A binder at this site has to cover greasy methionine and valine side chains and lie against a glycine-rich loop, while accommodating charges of both signs around the rim. The target is a YopX domain-containing protein from Phragmitibacter flavus.

Target sequence: MQRSKQTFIPKMTSFSPKSTKYLQVGHFWMIPIDDRRCACGVVLALVKNGDGKLDSRSFLAGLVDWTGRTVPDEDSIQGRRIVVERFTHIKTIQMSGGEVIGKVEPWWDRSSEISKDDSIPSAGYNVLTILAKKLAST

The starting design is a 71-residue minibinder that meets the target mainly through its second helix.

Starting sequence: SEEIEEIKRIIRMIQRRLRRMERQLEEMMRSGADSEAIADLNLRYYILKTELHKAQIMLEELEEEEEEENQ

A model of the two together, with the target as the first chain:
């Protein structure tokens, strides 16, 4: 039964993933730029290893063409261009915004599970933050 | 070690600050505070959570290093 009080605004449901088995395509996280602004990363695809099983540590991340002075939400980022794609480690989420804070329905045309591909760069877990700061400077 | 204990103290301090910010957010929402003020505090809350996650990872790495040195 819903309470009848003035609703407190629910916090966004969030979690800190320790492996990619907790990730879904369309999960997104905040990337702090400074004390007042952030960008947004998104899970573009899960990665299959050479044995065909899902890699528990690596995934394909995107950087959304968005920066803001609020925590990102689905309405803020839906449909925006993906300006950066990188295979990266689960620590990318942990070492930037720390938590998955929501999920979008994917608007990009990509298989949800892919193998690593040399045409897409890999990135250490600090790179998306660096690129997000560059995005904010333009 | 002293480094591990210092990080644990930092983690506890951040956790206390986060709990205070959570209570402040709840009170602002309950009292009908300005939506821009709520959004600003909410962003600052999530930024501080980022620092907590980084500290927790640093602690894990230091604890792993200490175990390897003691093996």

Every structure and outcome here comes from computation, and no affinity has been measured. Each design mutates the best design so far and is compared with it.

Design 1 changes M to I at position 29, K to Y at position 49 and T to Q at position 50. Binder M29 touches target F8, K49 forms a salt bridge with target E99, and T50 lies against target P32, S96 and G97, hydrogen bonding to the S96 backbone. With these mutations, affinity will probably fall sharply. No reliable pose emerges, so the cause cannot be assigned to any one of them.

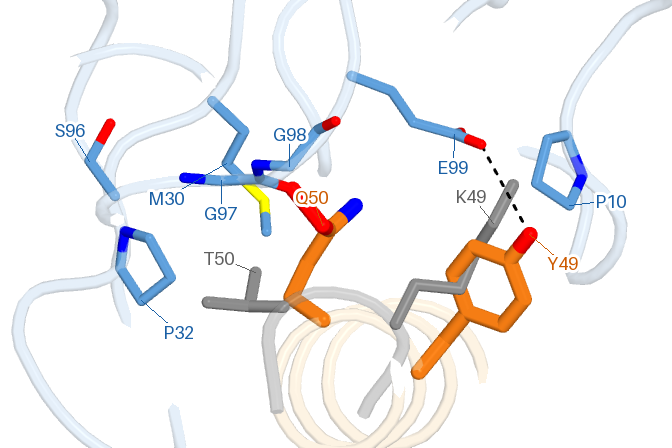
T to Q at position 50 and K to Y at position 49 near target P32, G97 and E99, with old side chains gray, new ones orange and target residues blue. Here and below, any dashes link polar atoms that lie close in one sampled model; the text goes by what most predictions agree on, which may be fewer bonds.

Design 2 changes R to N at position 30, N to Y at position 42 and I to T at position 47. Binder R30 has no lasting contact, N42 grazes target V71, and I47 rests on target P32 and D35. Here is what the trio is predicted to do: it lowers affinity greatly. The binder's placement becomes uncertain. Lost nonpolar surface at 47 or added bulk at 42 could contribute.

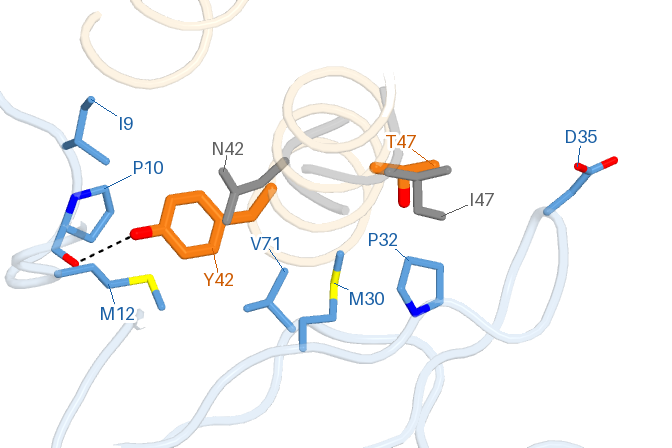
N to Y at position 42 and I to T at position 47, with target M30, P32, D35 and V71.

Design 3 changes E to A at position 68, late in the second helix and clear of the target. This binder is predicted to engage about as tightly as the best design so far. Alanine makes no contact either, and the mutation is not kept.

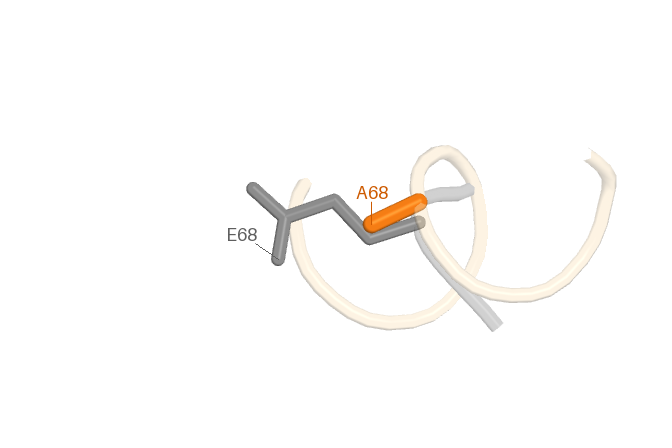
E to A at position 68, with no target residue close enough to draw.

Design 4 changes E to N at position 22, in the first helix, where the glutamate has no stable partner on the target. Predicted binding is on par with the best design so far. Asparagine finds no partner either, and E22 stays.

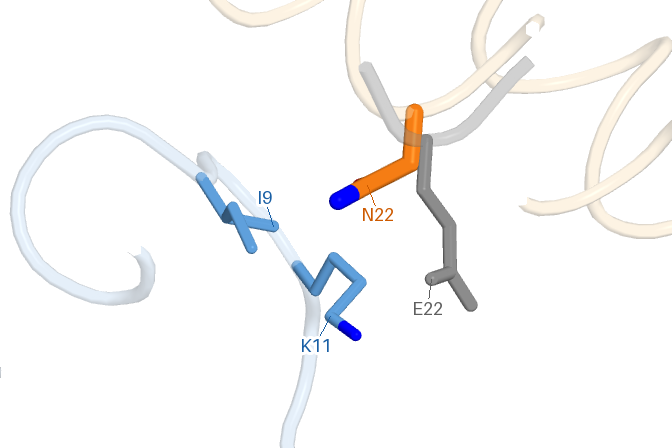
E to N at position 22, with target I9 and K11.

Design 5 changes K to D at position 49, the salt-bridge partner of target E99. Affinity will probably decrease. The aspartate sits near E99, likely turning attraction into repulsion. Target R36 also trades its contact with binder L43 for one with I47.

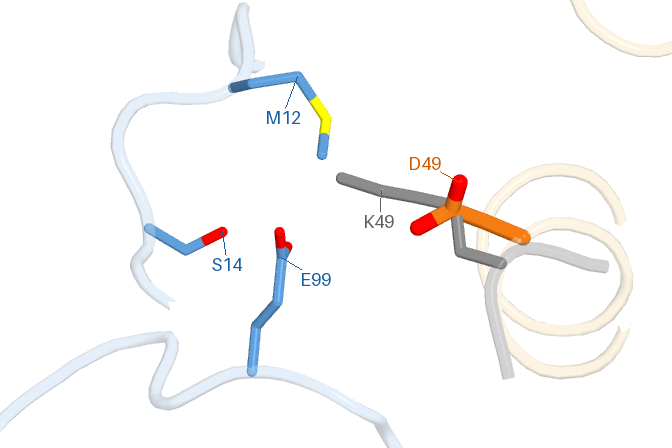
K to D at position 49, with target M12, S14 and E99.

Design 6 changes only R to N at position 30, a first-helix residue outside the interface. In the prediction, this leaves affinity about unchanged, and it is not kept. Asparagine also stays off the target, which suggests that design 2 suffers from its mutations at 42, 47 or both.

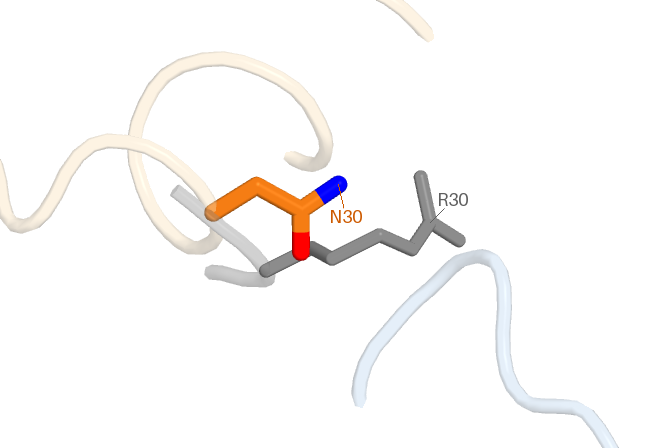
R to N at position 30, with no target residue within drawing range.

Design 7 changes I to V at position 57, which leans on Q94 and M95 in a target helix. This binder is predicted to engage more tightly, and it becomes the best design so far. Valine keeps both contacts, while binder T50 stops resting against target S96. The shorter side chain may let the helices settle together more comfortably.

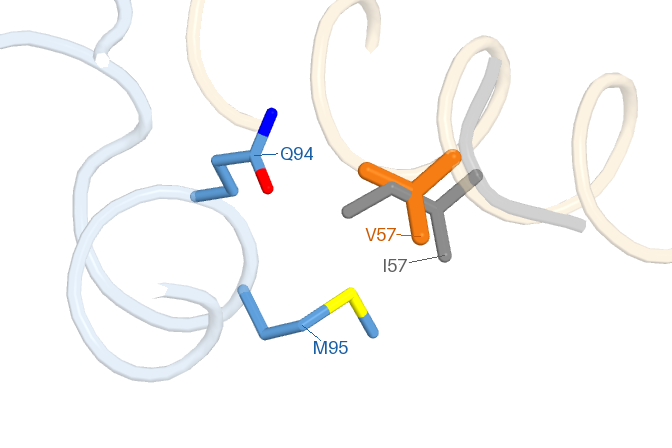
I to V at position 57, with target Q94 and M95.

Design 8 changes E to R at position 22, where the glutamate still holds no target contact. Predicted binding is better, and R22 is carried forward with V57. Arginine makes no lasting contact either, so the contacts do not explain the gain. Merely removing the negative charge does not help in design 4.

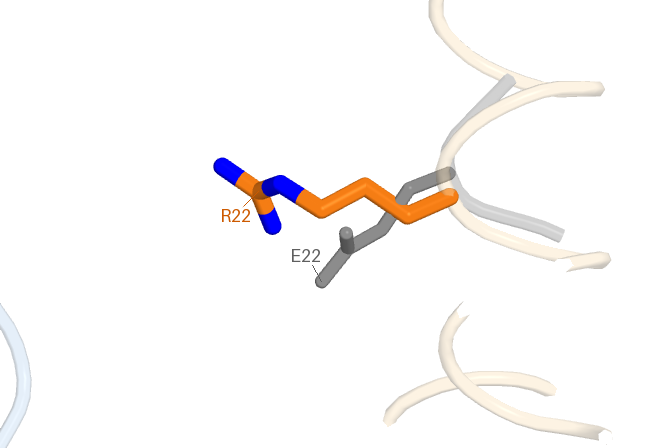
E to R at position 22, with no target residue near enough to show.

Design 9 changes Y to L at position 46, whose ring covers target M30, V71 and I101. Affinity is expected to decrease. Leucine reaches only V71, and elsewhere binder L43 loses target M30 and binder H53 loses a hydrogen bond to target S16. The broad ring probably spans a hydrophobic patch too wide for leucine.

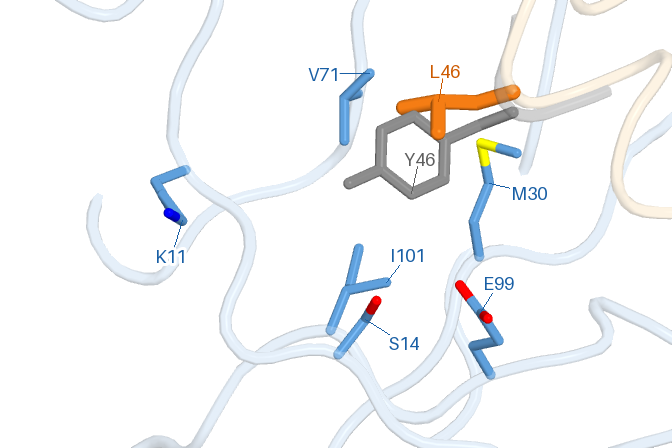
Y to L at position 46, with target M30, V71 and I101.

Design 10 changes I to Q at position 47, which sits against target P32 and D35. The modelled effect is a steep drop in affinity. Glutamine touches D35 and hydrogen bonds to the target's D34 backbone, but leaves P32. Binder T50 gains a hydrogen bond to the target's S96 backbone, while H53 loses its bond to target S16. The new polar contacts apparently cannot replace nonpolar cover over the proline.

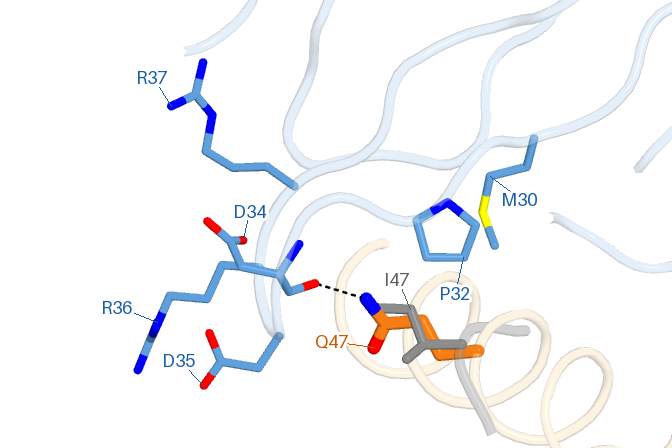
I to Q at position 47, with target P32, D34 and D35.

Design 11 changes R to W at position 44, where the arginine lies near the like charge of target R36. This binder is predicted to engage far less tightly than the best design so far. Tryptophan meets target D35 and binder T50 bonds to the target's S96 backbone, but binder L43, I47 and H53 lose target M30, P32 and S16, respectively. The bulky ring may unseat the helix, outweighing any relief of repulsion.

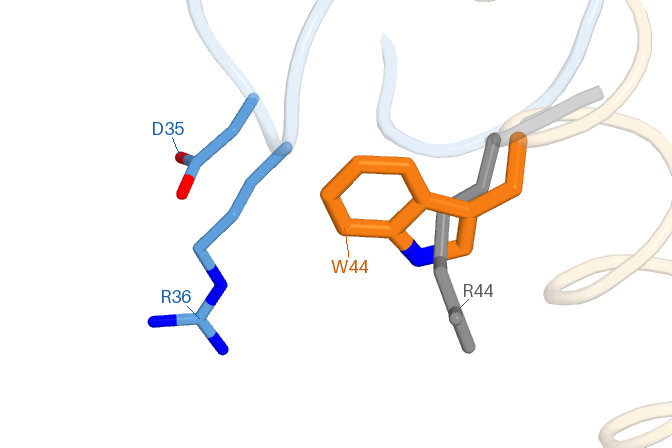
R to W at position 44, with target D35 and R36.

Design 12 changes only K to Y at position 49, again the partner of target E99. Predicted binding is far worse. Tyrosine finds no stable contact, binder T50 loses target P32 and its hydrogen bond to the G97 backbone, and binder H53 loses its bond to target E99. The salt bridge seems to help hold this stretch of helix in place, and its loss may contribute in design 1.

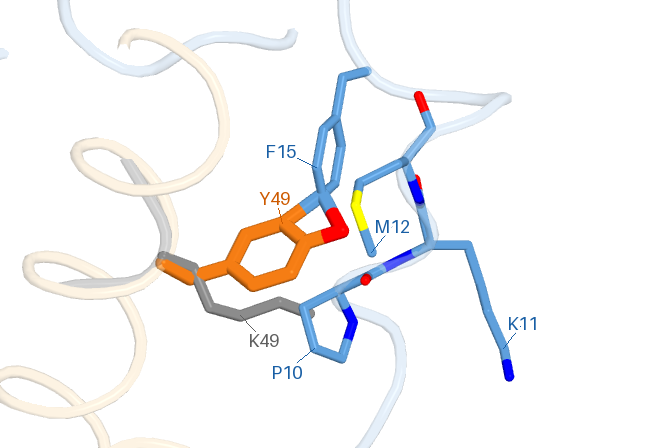
K to Y at position 49, with the old binder laid onto the new pose, near target P10, K11, M12 and F15.

Design 13 changes L to S at position 43 and I to L at position 47. Binder L43 nestles among target M30, R36, C38, R69, T70 and V71, and I47 meets target P32 and D35. Affinity will probably fall a long way. The model cannot place this binder with confidence. Small, polar serine could leave the pocket unfilled, though neither mutation is tested alone.

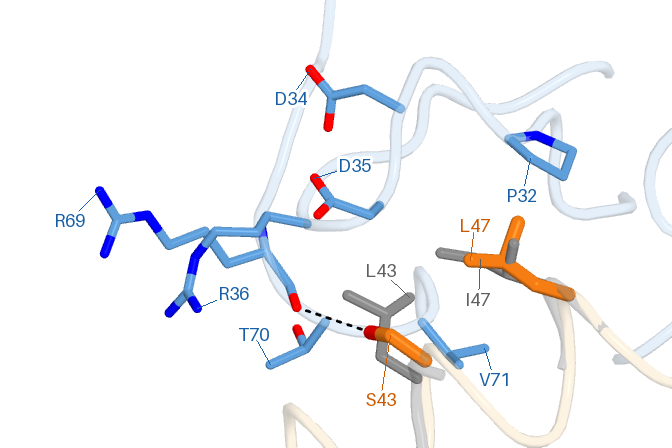
L to S at position 43 and I to L at position 47, with target P32, D35, R36, R69 and V71.

Design 14 changes N to M at position 42, L to N at position 43 and Y to H at position 46. Binder N42 brushes target V71, L43 fills the pocket just described, and Y46 covers target M30, V71 and I101. Together these are predicted to lower affinity severely. No dependable pose results. Making both 43 and 46 more polar is a plausible but unisolated cause.

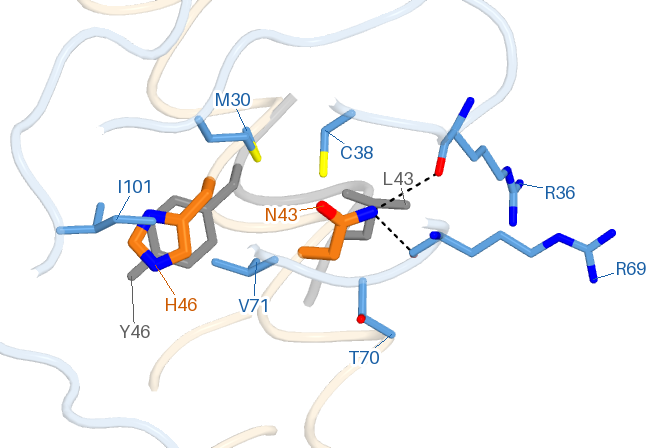
L to N at position 43 and Y to H at position 46, with target M30, C38, V71 and I101.

Design 15 changes N to R at position 42 and T to A at position 50. Binder N42 only skims target V71, while T50 touches target P32 and G97 and hydrogen bonds to the G97 backbone. This binder is predicted to engage more tightly, and both mutations are carried forward. Arginine lies more fully against V71, and alanine keeps P32 and G97 without the hydrogen bond. Binder L25 gains target M12, and K49 adds packing against target E99. A small residue may suit the glycine loop, but either mutation could be responsible.

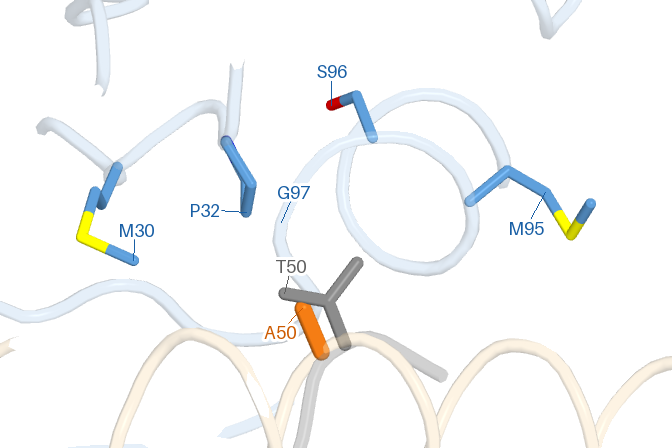
T to A at position 50, with target P32, S96 and G97.

Design 16 changes I to T at position 7, R back to N at position 42 and I to M at position 47. Binder I7 is off the interface, R42 rests on target V71, and I47 on target P32 and D35. Predicted binding is better, making this the best design so far. T7 makes no contact and N42 only grazes V71, while methionine touches target M30 and P32. Binder M29 regains target F8, although L25, L43 and A50 lose target M12, M30 and P32, respectively. The flexible, nonpolar methionine may fit this patch well, but its share of the gain is unknown.

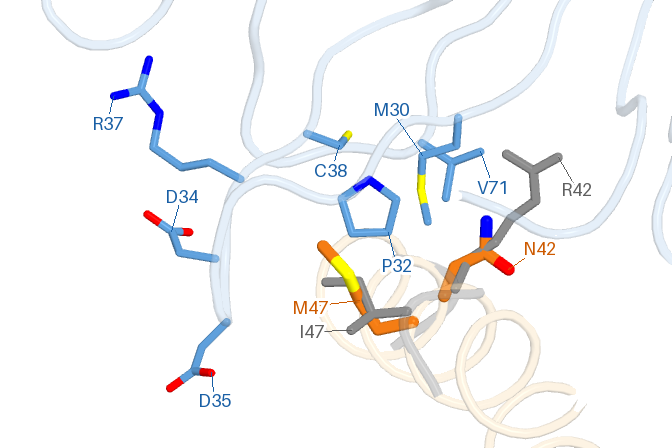
I to M at position 47 and R to N at position 42, with target M30, P32 and V71.

Design 17 changes E to R at position 27, E to T at position 51 and E to A at position 69, none of which holds a target contact. Affinity will probably stay about where it is. The replacements also remain clear of the target, and they are not kept.

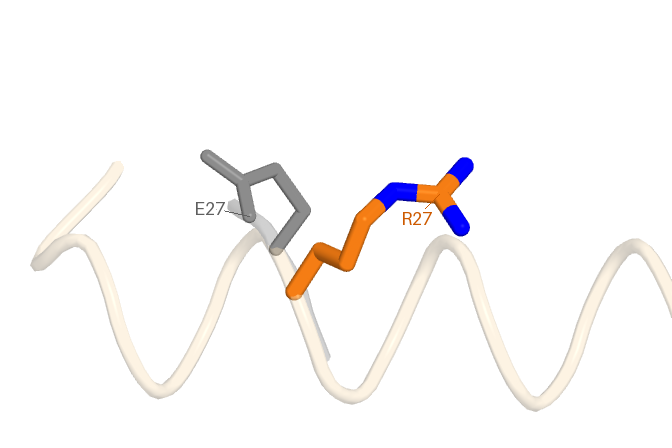
E to R at position 27, with no target residue close enough to appear.

Design 18 changes V to T at position 57, which now touches target M95. The mutation is predicted to leave affinity essentially unchanged, and valine stays. Threonine keeps the contact and has a similar shape, suggesting that size matters more than polarity here.

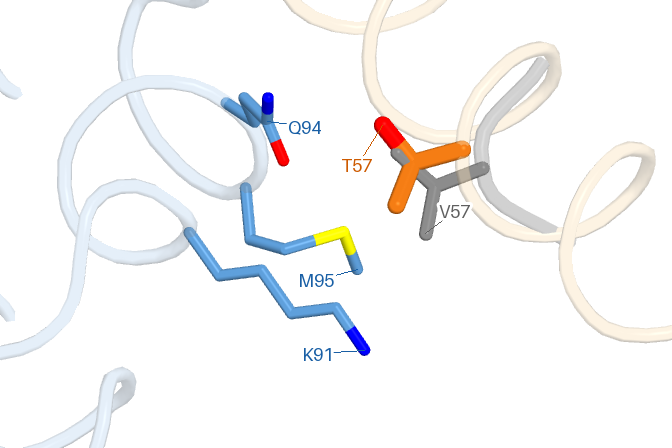
V to T at position 57, with target K91, Q94 and M95.

The best overall is design 16, with a confidently modelled interface and predicted binding far better than at the start. It carries T7, R22, M47, A50 and V57.

Final sequence: SEEIEETKRIIRMIQRRLRRMRRQLEEMMRSGADSEAIADLNLRYYMLKAELHKAQVMLEELEEEEEEENQ

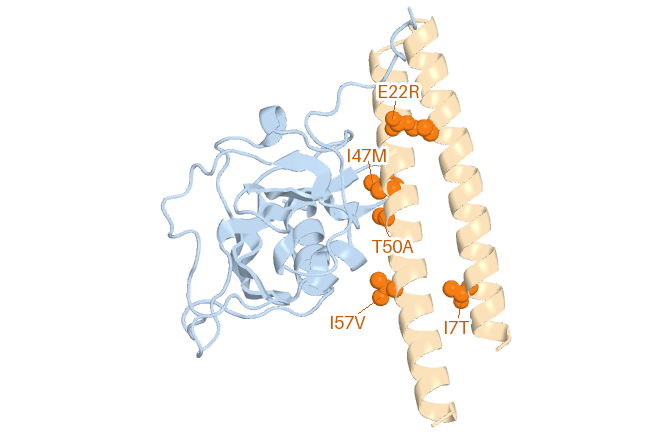
The final complex, with the target pale blue, the binder pale orange and side chains that differ from the start as orange spheres.

The predictions favor a helix with a nonpolar center: leucine at binder position 43 among target R36, R69 and V71, a broad aromatic ring at 46 over target M30, V71 and I101, and a hydrophobic residue at 47 over target P32, methionine in the best design. They favor a compact side chain at 57 against target M95, and possibly at 50 against target G97. Lysine at 49 should stay paired with target E99. The final model also has binder H53 hydrogen bonding to target E99, K54 against target M95, M29 against target F8, and salt bridges from binder E60 and E61 to target K18 and K91, though none of these is tested alone. Arginine at 22 is favored for reasons the contacts leave open. The predictions disfavor an acid or tyrosine at 49, leucine at 46, glutamine at 47, tryptophan at 44 and, on less direct evidence, polar residues at 43.